Nanobody substitutions against a DksA/TraR zinc finger protein

The target is a zinc finger DksA/TraR C4-type domain-containing protein from the Parcubacteria group.

Target sequence: MPLSKERLDNFKNKLEKEKASLEAELKELNPDKLPDFGSDVDHFDEEADEAEELTTNVSIANAIKERLGDIDSSLRKIGLGTYGNCEECGKEIDMDVLEASPESRLCKNCKHGQKSI

Starting nanobody, numbered sequentially along the chain: QLQLQESGPGLVKPSETLSLTCTVSGGSISIGDVAWSWIRQPPGKGLEWIGHITNGEITNYNPSLENRVTISVDTSKNQFSLKLSSVTAADTAVYYCARIEYDVSTGELSDYRGQGTLVTVSS

Folding the sequences together gives this model.
């Protein structure tokens, strides 16, 4: 059953609010100091304690960026008229899933199928 | 550079199925949250959206055509296709395939269209 315009607007607002919160959190991690690990690894070998702190901050930043990506994907789907359907099987995502996690891309069945458990 | 090219028969008999393929080059059909779309323009008329397909093979069709339209994707060939059944002379049009994208930062839709192919429905 297609989502109503009112419900879509509510999900859009929730997604935008969460996006702003995560962007602020990412900015607090001081991203100007986060190195590009793919281009120069020699500096990390020389200072293990500083490399460990930078690795932790990079892990946190990457988790935030991944979640921001899911939010942006959901916002694009709202704009394209396909929000609320599973990317794998095309079936509707249950309302309780979307209400708990509006950036969800998969239905319950496909989430379980991608996890071994 | 991204390119979309329509292919298929230019002449279709009434009551038969119009079948077109869009070949995508310069980019992957399976990447991104975009809508791979079919649009047509009957002679002397404006553009009419037929439908689109997105990731997860989620389709959305123009309600006036939905009982006759099937859009599918073949990721191994980087192609998507249109089938329009039970055609009449009213289905004569230039058919375009297109990639439609929503820009989260501007809130605007943008399209990138192929050059189009004329399909004539005639005995």
């Amino acid at each position: 059953m297609p989502l109503s315009k009112e419900r879509l607007d509510n999900f859009k607002n929730k997604l935008e609010k969460e996006k702003a919160s995560l962007e602020a959190e990412l900015k607090e991690l001081n991203p100007d100091k986060l190195p590009d690990f793919g281009s120069d690894v020699d500096h990390f070998d020389e200072e293990a304690d500083e490399a460990e702190e930078l690795t932790t901050n990079v892990s946190i930043a990457n988790a935030i960026k991944e979640r921001l990506g899911d939010i942006d994907s959901s916002l694009r789907k709202i704009g394209l008229g396909t929000y609320g359907n599973c990317e794998e099987c095309g079936k509707e995502i249950d309302m309780d899933v979307l209400e708990a996690s509006p950036e969800s891309r998969l239905c319950k069945n496909c989430k379980h199928g991608q996890k071994s458990i | 550079q991204l390119q979309l090219q329509e292919s298929g028969p230019g002449l279709v008999k009434p009551s038969e199925t119009l079948s077109l393929t869009c070949t995508v080059s310069g980019g992957s059909i399976s990447i991104g949250d975009v809508a791979w779309s079919w649009i047509r323009q009957p002679p002397g008329k404006g553009l009419e959206w037929i439908g689109h397909i997105t990731n997860g093979e989620i389709t959305n069709y123009n309600p006036s055509l939905e009982n006759r339209v099937t859009i599918s994707v073949d990721t191994s060939k980087n192609q998507f296709s249109l089938k329009l059944s039970s055609v009449t002379a009213a289905d004569t049009a230039v058919y375009y395939c297109a990639r439609i994208e929503y820009d989260v930062s501007t809130g605007e839709l943008s399209d990138y269209r192929g050059q189009g192919t004329l399909v004539t429905v005639s005995s």

All structures and binding outcomes here are computational predictions, and none has been measured.

If I58G/Y102F/V104S were the only difference from the starting nanobody, would predicted binding remain the same?

Result: No, it would be expected to fall sharply. In the starting nanobody, Ile58 of CDR2 rests against target Thr82 and Asn85. In CDR3, Tyr102 covers a helical patch formed by target Leu75, Arg76, Gly79 and Leu80, and Val104 joins it at Leu75 and Arg76. The substitutions remove a side chain, delete a hydroxyl and make a nonpolar contact polar. The design has no reliable modelled placement, and the three effects cannot be separated.

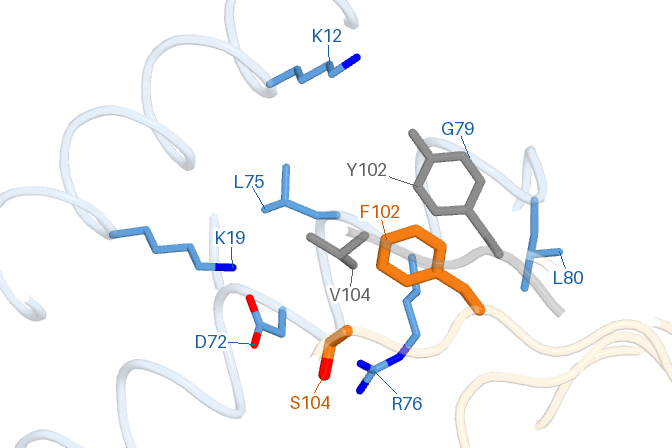
Y102F/V104S laid onto the starting pose near target Leu75, Arg76, Gly79 and Leu80, with old side chains gray, new ones orange and target residues blue. The close-ups each come from a single predicted structure, whose polar contacts are dashed; the text follows the consensus of the predictions, so the two can differ.

Does D33Y/V104T bring about stronger predicted binding than that of the starting nanobody?

Result: No, modelled binding weakens greatly. The binder's Asp33, in CDR1, hydrogen-bonds to target Ser73 and forms salt bridges with Arg76 and Arg105. Tyrosine replaces that charge with a bulky neutral ring, while threonine puts a hydroxyl where binder Val104 meets target Leu75. Either could explain why no convincing complex emerges.

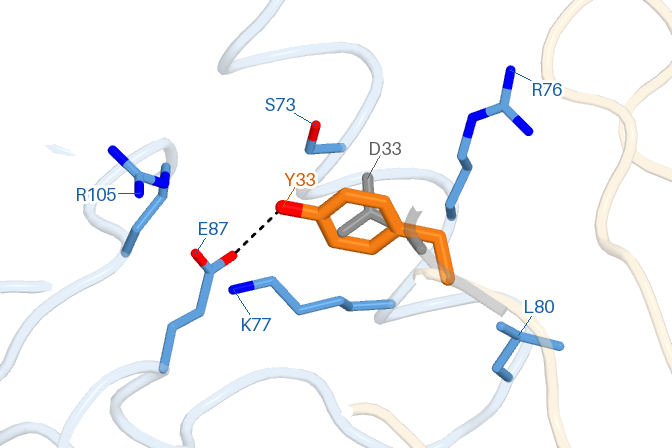
D33Y among target Ser73, Arg76, Lys77 and Arg105.

Should Y102A/L109Y go into the affinity-maturation round?

Result: No; the pair is predicted to undermine binding severely, so the starting nanobody stays. Alanine strips away the ring that binder Tyr102 lays on the target helix. Leu109, also in CDR3, only grazes target Gly79 and Leu80, and a tyrosine there does not appear to stand in for the missing ring. How this design would sit on the target is uncertain.

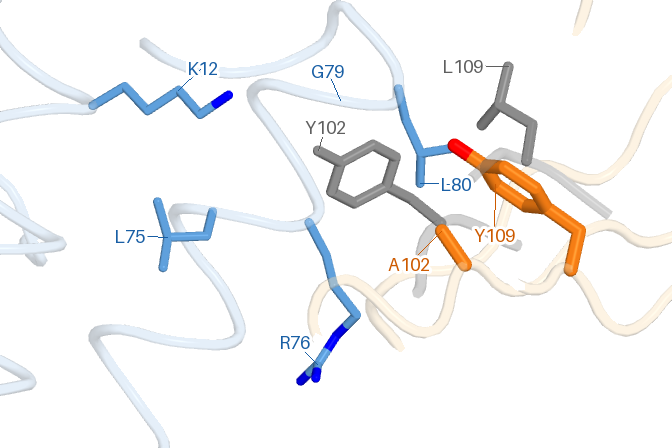
Y102A/L109Y overlaid on the starting pose, beside target Leu75, Arg76, Gly79 and Leu80.

Does T54N make the modelled binder–target association less stable?

Result: No, the predicted association becomes more stable, and T54N is carried forward in the best design so far. In CDR2, Thr54 lies against the target's loop residue Thr82, whereas Asn54 only brushes it. An amide replaces a branched hydroxyl-bearing side chain, but no new hydrogen bond to the target appears, and the contacts do not explain the gain.

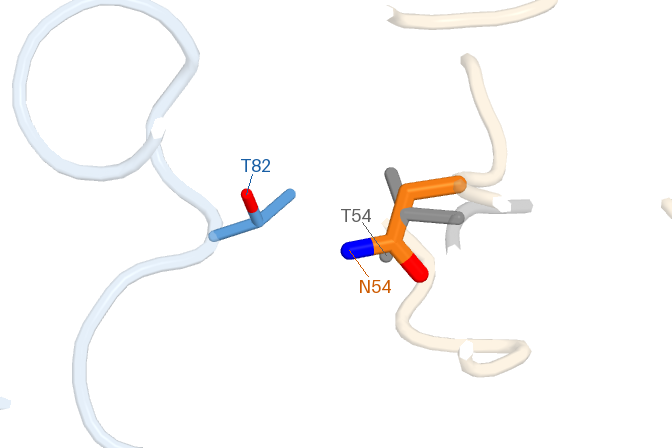
T54N next to target Thr82.

How would you characterise the effect of A35V/I58Q/Y102T on binding to the target?

Result: Unfavourable: predicted binding suffers heavily relative to the T54N design. Valine adds bulk at CDR1 position 35, where alanine just reaches target Leu80. Glutamine makes binder position 58 polar where isoleucine meets target Thr82, Asn85 and Gly90, and threonine removes the aromatic face of binder Tyr102. No dependable complex is predicted, and no single substitution can be blamed.

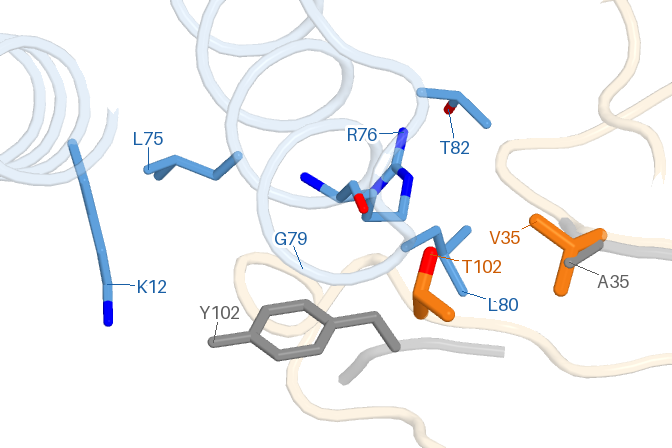
A35V/Y102T placed on the earlier pose, near target Arg76, Gly79, Leu80 and Thr82.

If D33Y/V34A were the only difference from the best design so far, would binding remain the same?

Result: No, it is predicted to decrease steeply, with no well-defined binding position. Tyrosine again removes the carboxylate that binder Asp33 offers to target Arg76. Its CDR1 neighbour Val34 has only a glancing contact with target Leu80, though shrinking it could alter the loop's shape. Both designs containing D33Y fare badly, which casts suspicion on it without isolating it.

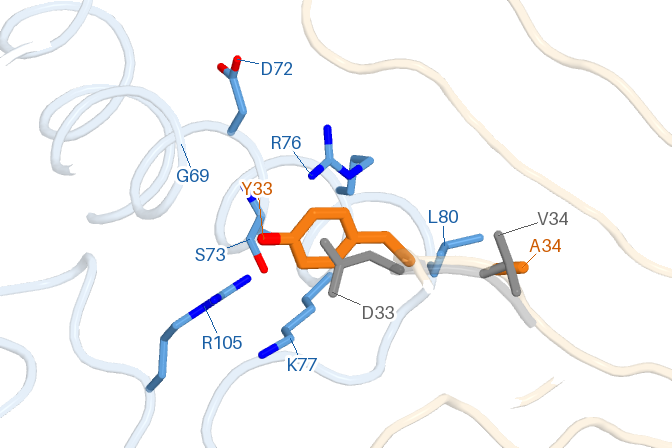
D33Y/V34A superimposed on the earlier pose, with target Ser73, Arg76, Lys77 and Leu80.

Does Y102Q bring about stronger binding than that of the best design so far?

Result: No, predicted binding becomes far weaker. Binder Tyr102 lies across target Arg76, Gly79 and Leu80, and replacing it alone is enough to leave the complex unresolved. Glycine has no side chain, so Gly79 probably leaves a shallow hollow in the helix that a broad, flat ring covers much better than a flexible polar amide.

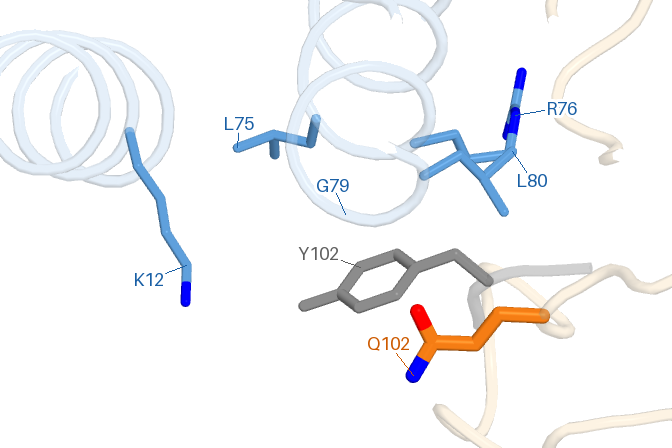
Y102Q set on the earlier pose, facing target Leu75, Arg76, Gly79 and Leu80.

Should D33G go into the affinity-maturation round?

Result: No; it seems to undermine modelled binding badly. Glycine can supply neither the salt bridge from binder Asp33 to target Arg76 nor the hydrogen bond to Ser73, and the nanobody finds no clear placement. Since no bulk is added, crowding is an unlikely cause. The aspartate's own interactions probably matter, although a more flexible CDR1 may also contribute.

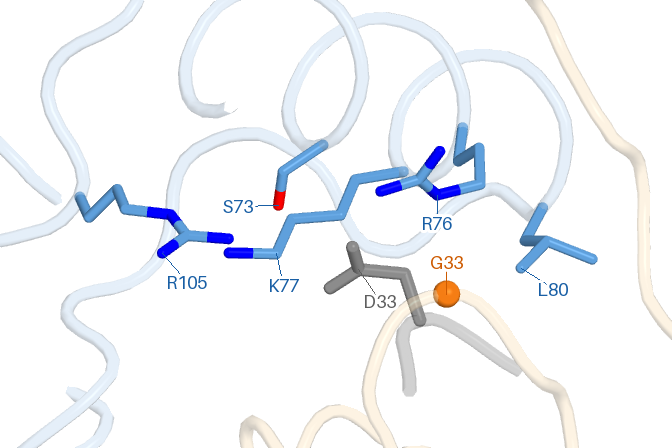
D33G mapped onto the earlier pose, near target Ser73, Arg76, Lys77 and Arg105.

Does D33V/Y102S make the binder–target association less stable?

Result: Yes, the computed association becomes much less stable. Valine at binder position 33 has no charge to pair with target Arg76, and serine at 102 is too small to cover the patch around target Gly79. The predicted arrangement is unreliable, as it is when either position is changed alone to glycine or glutamine, respectively.

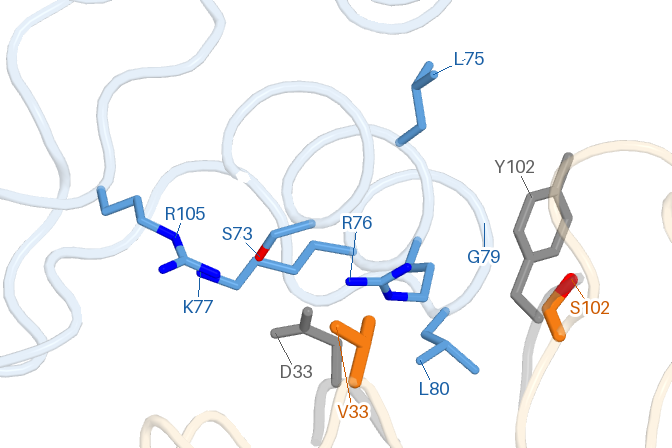
D33V/Y102S laid over the earlier pose, with target Ser73, Arg76, Gly79 and Leu80.

What is the effect of I58M on binding to the target?

Result: Unfavourable: predicted binding suffers, and the T54N design remains the best so far. Binder Ile58 touches target Thr82, Asn85 and Gly90, but Met58 keeps only Asn85. Both side chains are hydrophobic, so shape is the likely difference: a compact, branched residue seems to fit these target loops better than a long, flexible one.

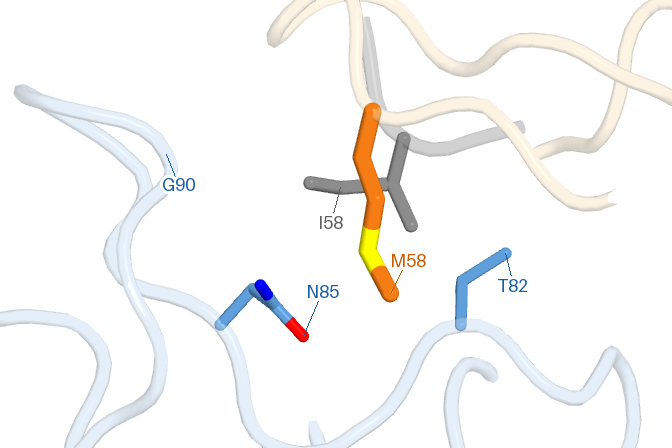
I58M beside target Thr82, Asn85 and Gly90.

If D33N/V104N were the only difference from the best design so far, would binding remain the same?

Result: No, a large decrease is predicted. Asparagine keeps roughly the shape of binder Asp33 but cannot form its salt bridge with target Arg76. At binder position 104, it puts a polar amide where valine leans on target Leu75 and Arg76. No trustworthy complex results, and the cause could be lost charge, lost nonpolar contact or both.

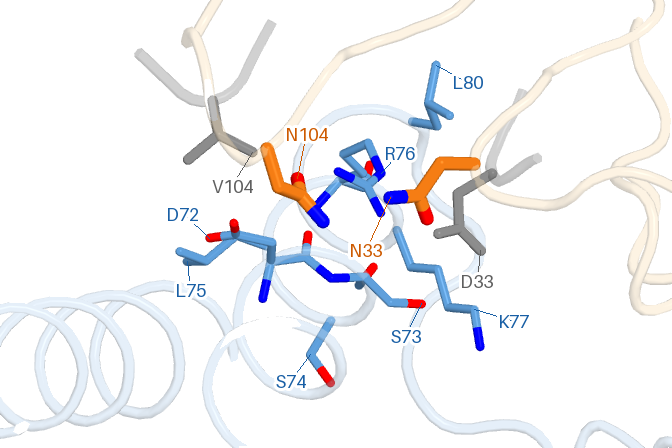
D33N/V104N overlaid on the earlier pose, along target Ser73, Leu75, Arg76 and Lys77.

Does I58R bring about stronger binding than that of the best design so far?

Result: No, modelled binding weakens drastically. Arginine brings a long, charged side chain to the spot where binder Ile58 fits against target Thr82, Asn85 and Gly90. Its new contacts cannot be read with confidence, but together with the methionine result it suggests that this site accommodates long side chains poorly.

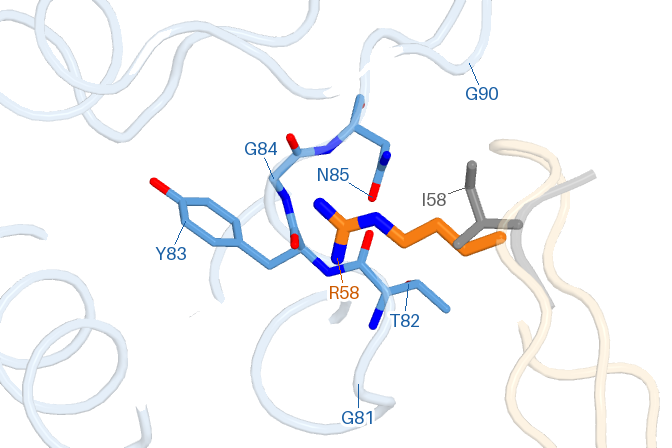
I58R placed on the earlier pose, among target Thr82, Tyr83, Asn85 and Gly90.

Should I58V/I100V go into the affinity-maturation round?

Result: Yes; the pair is predicted to boost binding and joins T54N in the best design so far. Binder Val58 keeps isoleucine's branching and its contacts with target Thr82 and Asn85, giving up Gly90. In CDR3, position 100 only skims target Leu80 before and after. A smaller branched residue thus seems acceptable at 58, but the contacts show neither why the design improves nor which substitution is responsible.

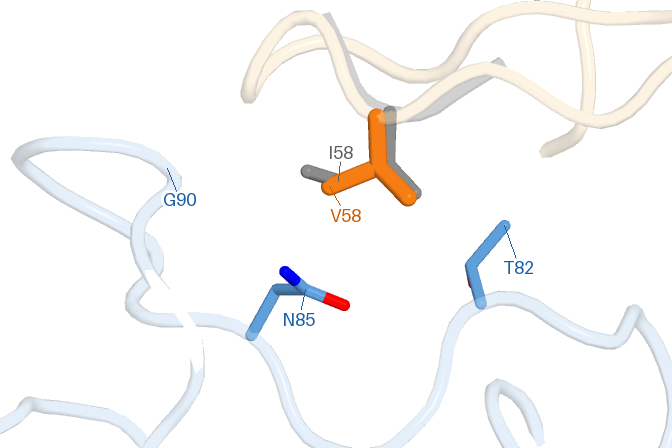
I58V with target Thr82, Asn85 and Gly90.

Does G32S/G56L/V100T make the binder–target association less stable?

Result: No, the association is predicted to become more stable, and all three substitutions are carried forward. In CDR1, Gly32 has no lasting target contact, whereas Ser32 touches and hydrogen-bonds to target Glu87. In CDR2, Gly56 hardly reaches target Glu87 and Gly90, whereas Leu56 settles against Asn85 and Glu87. Binder Thr100, like valine, remains at the fringe of target Leu80.

Elsewhere, binder Asp33 gains contact with target Lys77 and is no longer close to the like charge of Glu87. Binder Ala35 now presses on target Leu80, and binder His52 hydrogen-bonds to that leucine's backbone. New side chains on the target loop and a closer fit on the helix plausibly explain the gain, though the credit belongs to the set.

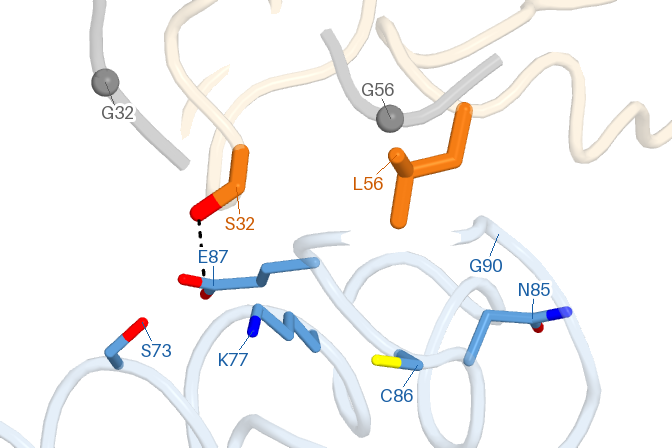
G32S/G56L near target Asn85, Cys86, Glu87 and Gly90.

How would you characterise the effect of D33E on binding to the target?

Result: Unfavourable: computed binding falls below that of the best design so far. Binder Glu33 keeps the salt bridge with target Arg76, adds another with Arg105 and hydrogen-bonds to Ser73. However, it loses aspartate's packing against Arg76 and Lys77 and comes near the negative Glu87, while binder Ala35 loses its packing on target Leu80. The extra methylene seems to cost more in fit and repulsion than the added polar contacts return.

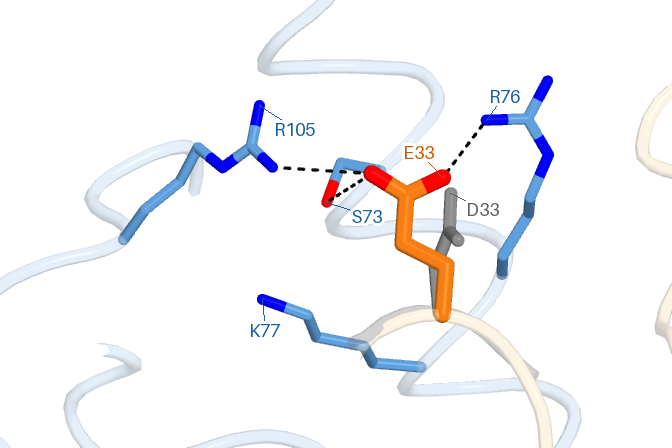
D33E among target Ser73, Arg76, Lys77 and Arg105.

If S32K/N60P/Y102R were the only difference from the best design so far, would binding remain the same?

Result: No, it would be expected to drop a long way. Lysine replaces the binder serine that hydrogen-bonds to target Glu87. Proline constrains CDR2 and removes Asn60, which hydrogen-bonds to the backbone of target Gly81. Arginine swaps the ring of binder Tyr102 for a positive charge near target Arg76. The design has no credible modelled position; losing the ring might suffice, judging by Y102Q, but the others may contribute.

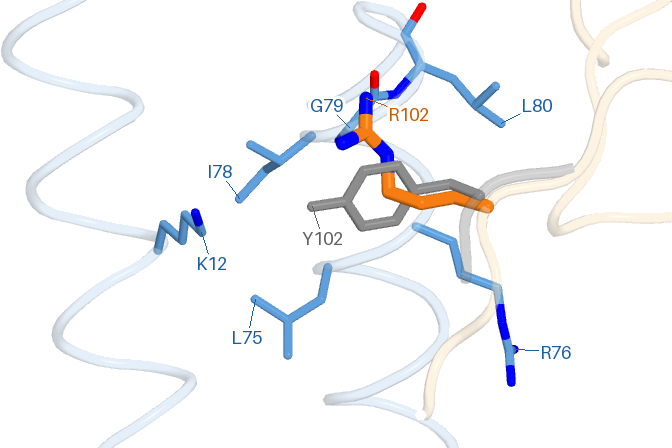
Y102R superimposed on the earlier pose, facing target Leu75, Arg76, Gly79 and Leu80.

Does L56F bring about stronger binding than that of the best design so far?

Result: No, predicted binding weakens, so leucine stays. Binder Phe56 still meets target Glu87 but trades Asn85 for Gly90, and binder Asn60 gains a hydrogen bond to the backbone of target Leu80. The larger, rigid ring may follow this loop less well than leucine, although the contacts alone do not settle the reason.

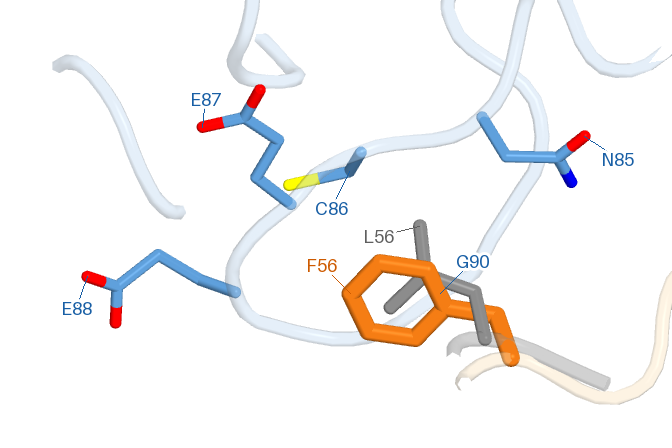
L56F beside target Asn85, Glu87 and Gly90.

Should H52W go into the affinity-maturation round?

Result: No; it is predicted to undermine binding. In CDR2, Trp52 preserves histidine's hydrogen bond to the backbone of target Leu80 and adds packing against that residue. These contacts do not account for the decline. The larger ring may be awkward to accommodate, and added contact evidently need not improve a prediction.

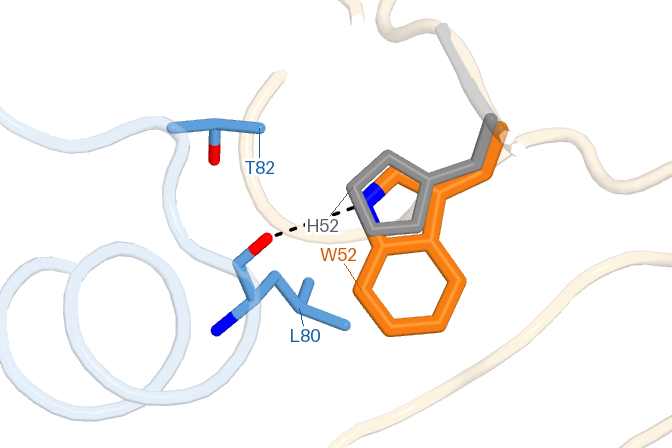
H52W next to target Leu80 and Thr82.

The best design overall carries G32S/T54N/G56L/I58V/I100T relative to the starting nanobody. It is predicted to bind far better than the start, and its interface is modelled with confidence.

Its sequence is: QLQLQESGPGLVKPSETLSLTCTVSGGSISISDVAWSWIRQPPGKGLEWIGHINNLEVTNYNPSLENRVTISVDTSKNQFSLKLSSVTAADTAVYYCARTEYDVSTGELSDYRGQGTLVTVSS

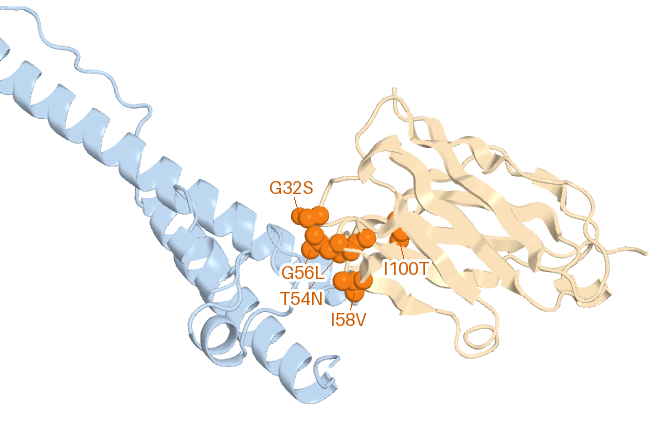
The whole final complex, with the target pale blue, the binder pale orange and the side chains that differ from the start as orange spheres.

Against this target, the predictions favour a binder that holds both the helix from Ser73 to Leu80 and the loop that follows. On the helix, they favour a short acidic side chain at binder position 33, pairing with target Arg76, and tyrosine at 102, spread over target Leu75, Arg76, Gly79 and Leu80. Binder His52 bonds to the backbone of target Leu80. The small nonpolar Ala35 and Val104 of the binder support this patch, though neither is varied alone.

On the loop, the favoured design uses compact aliphatic residues, Leu56 and Val58, against target Thr82, Asn85 and Glu87. Small polar binder residues complete the interface: Ser32 bonds to target Glu87, Asn60 bonds to the backbone of target Gly81, and Asn54 rests on target Thr82. The predictions argue against removing the charge or lengthening the side chain at binder position 33, giving up the ring at 102, placing long side chains at 58, and enlarging positions 52 or 56 with bulky aromatics.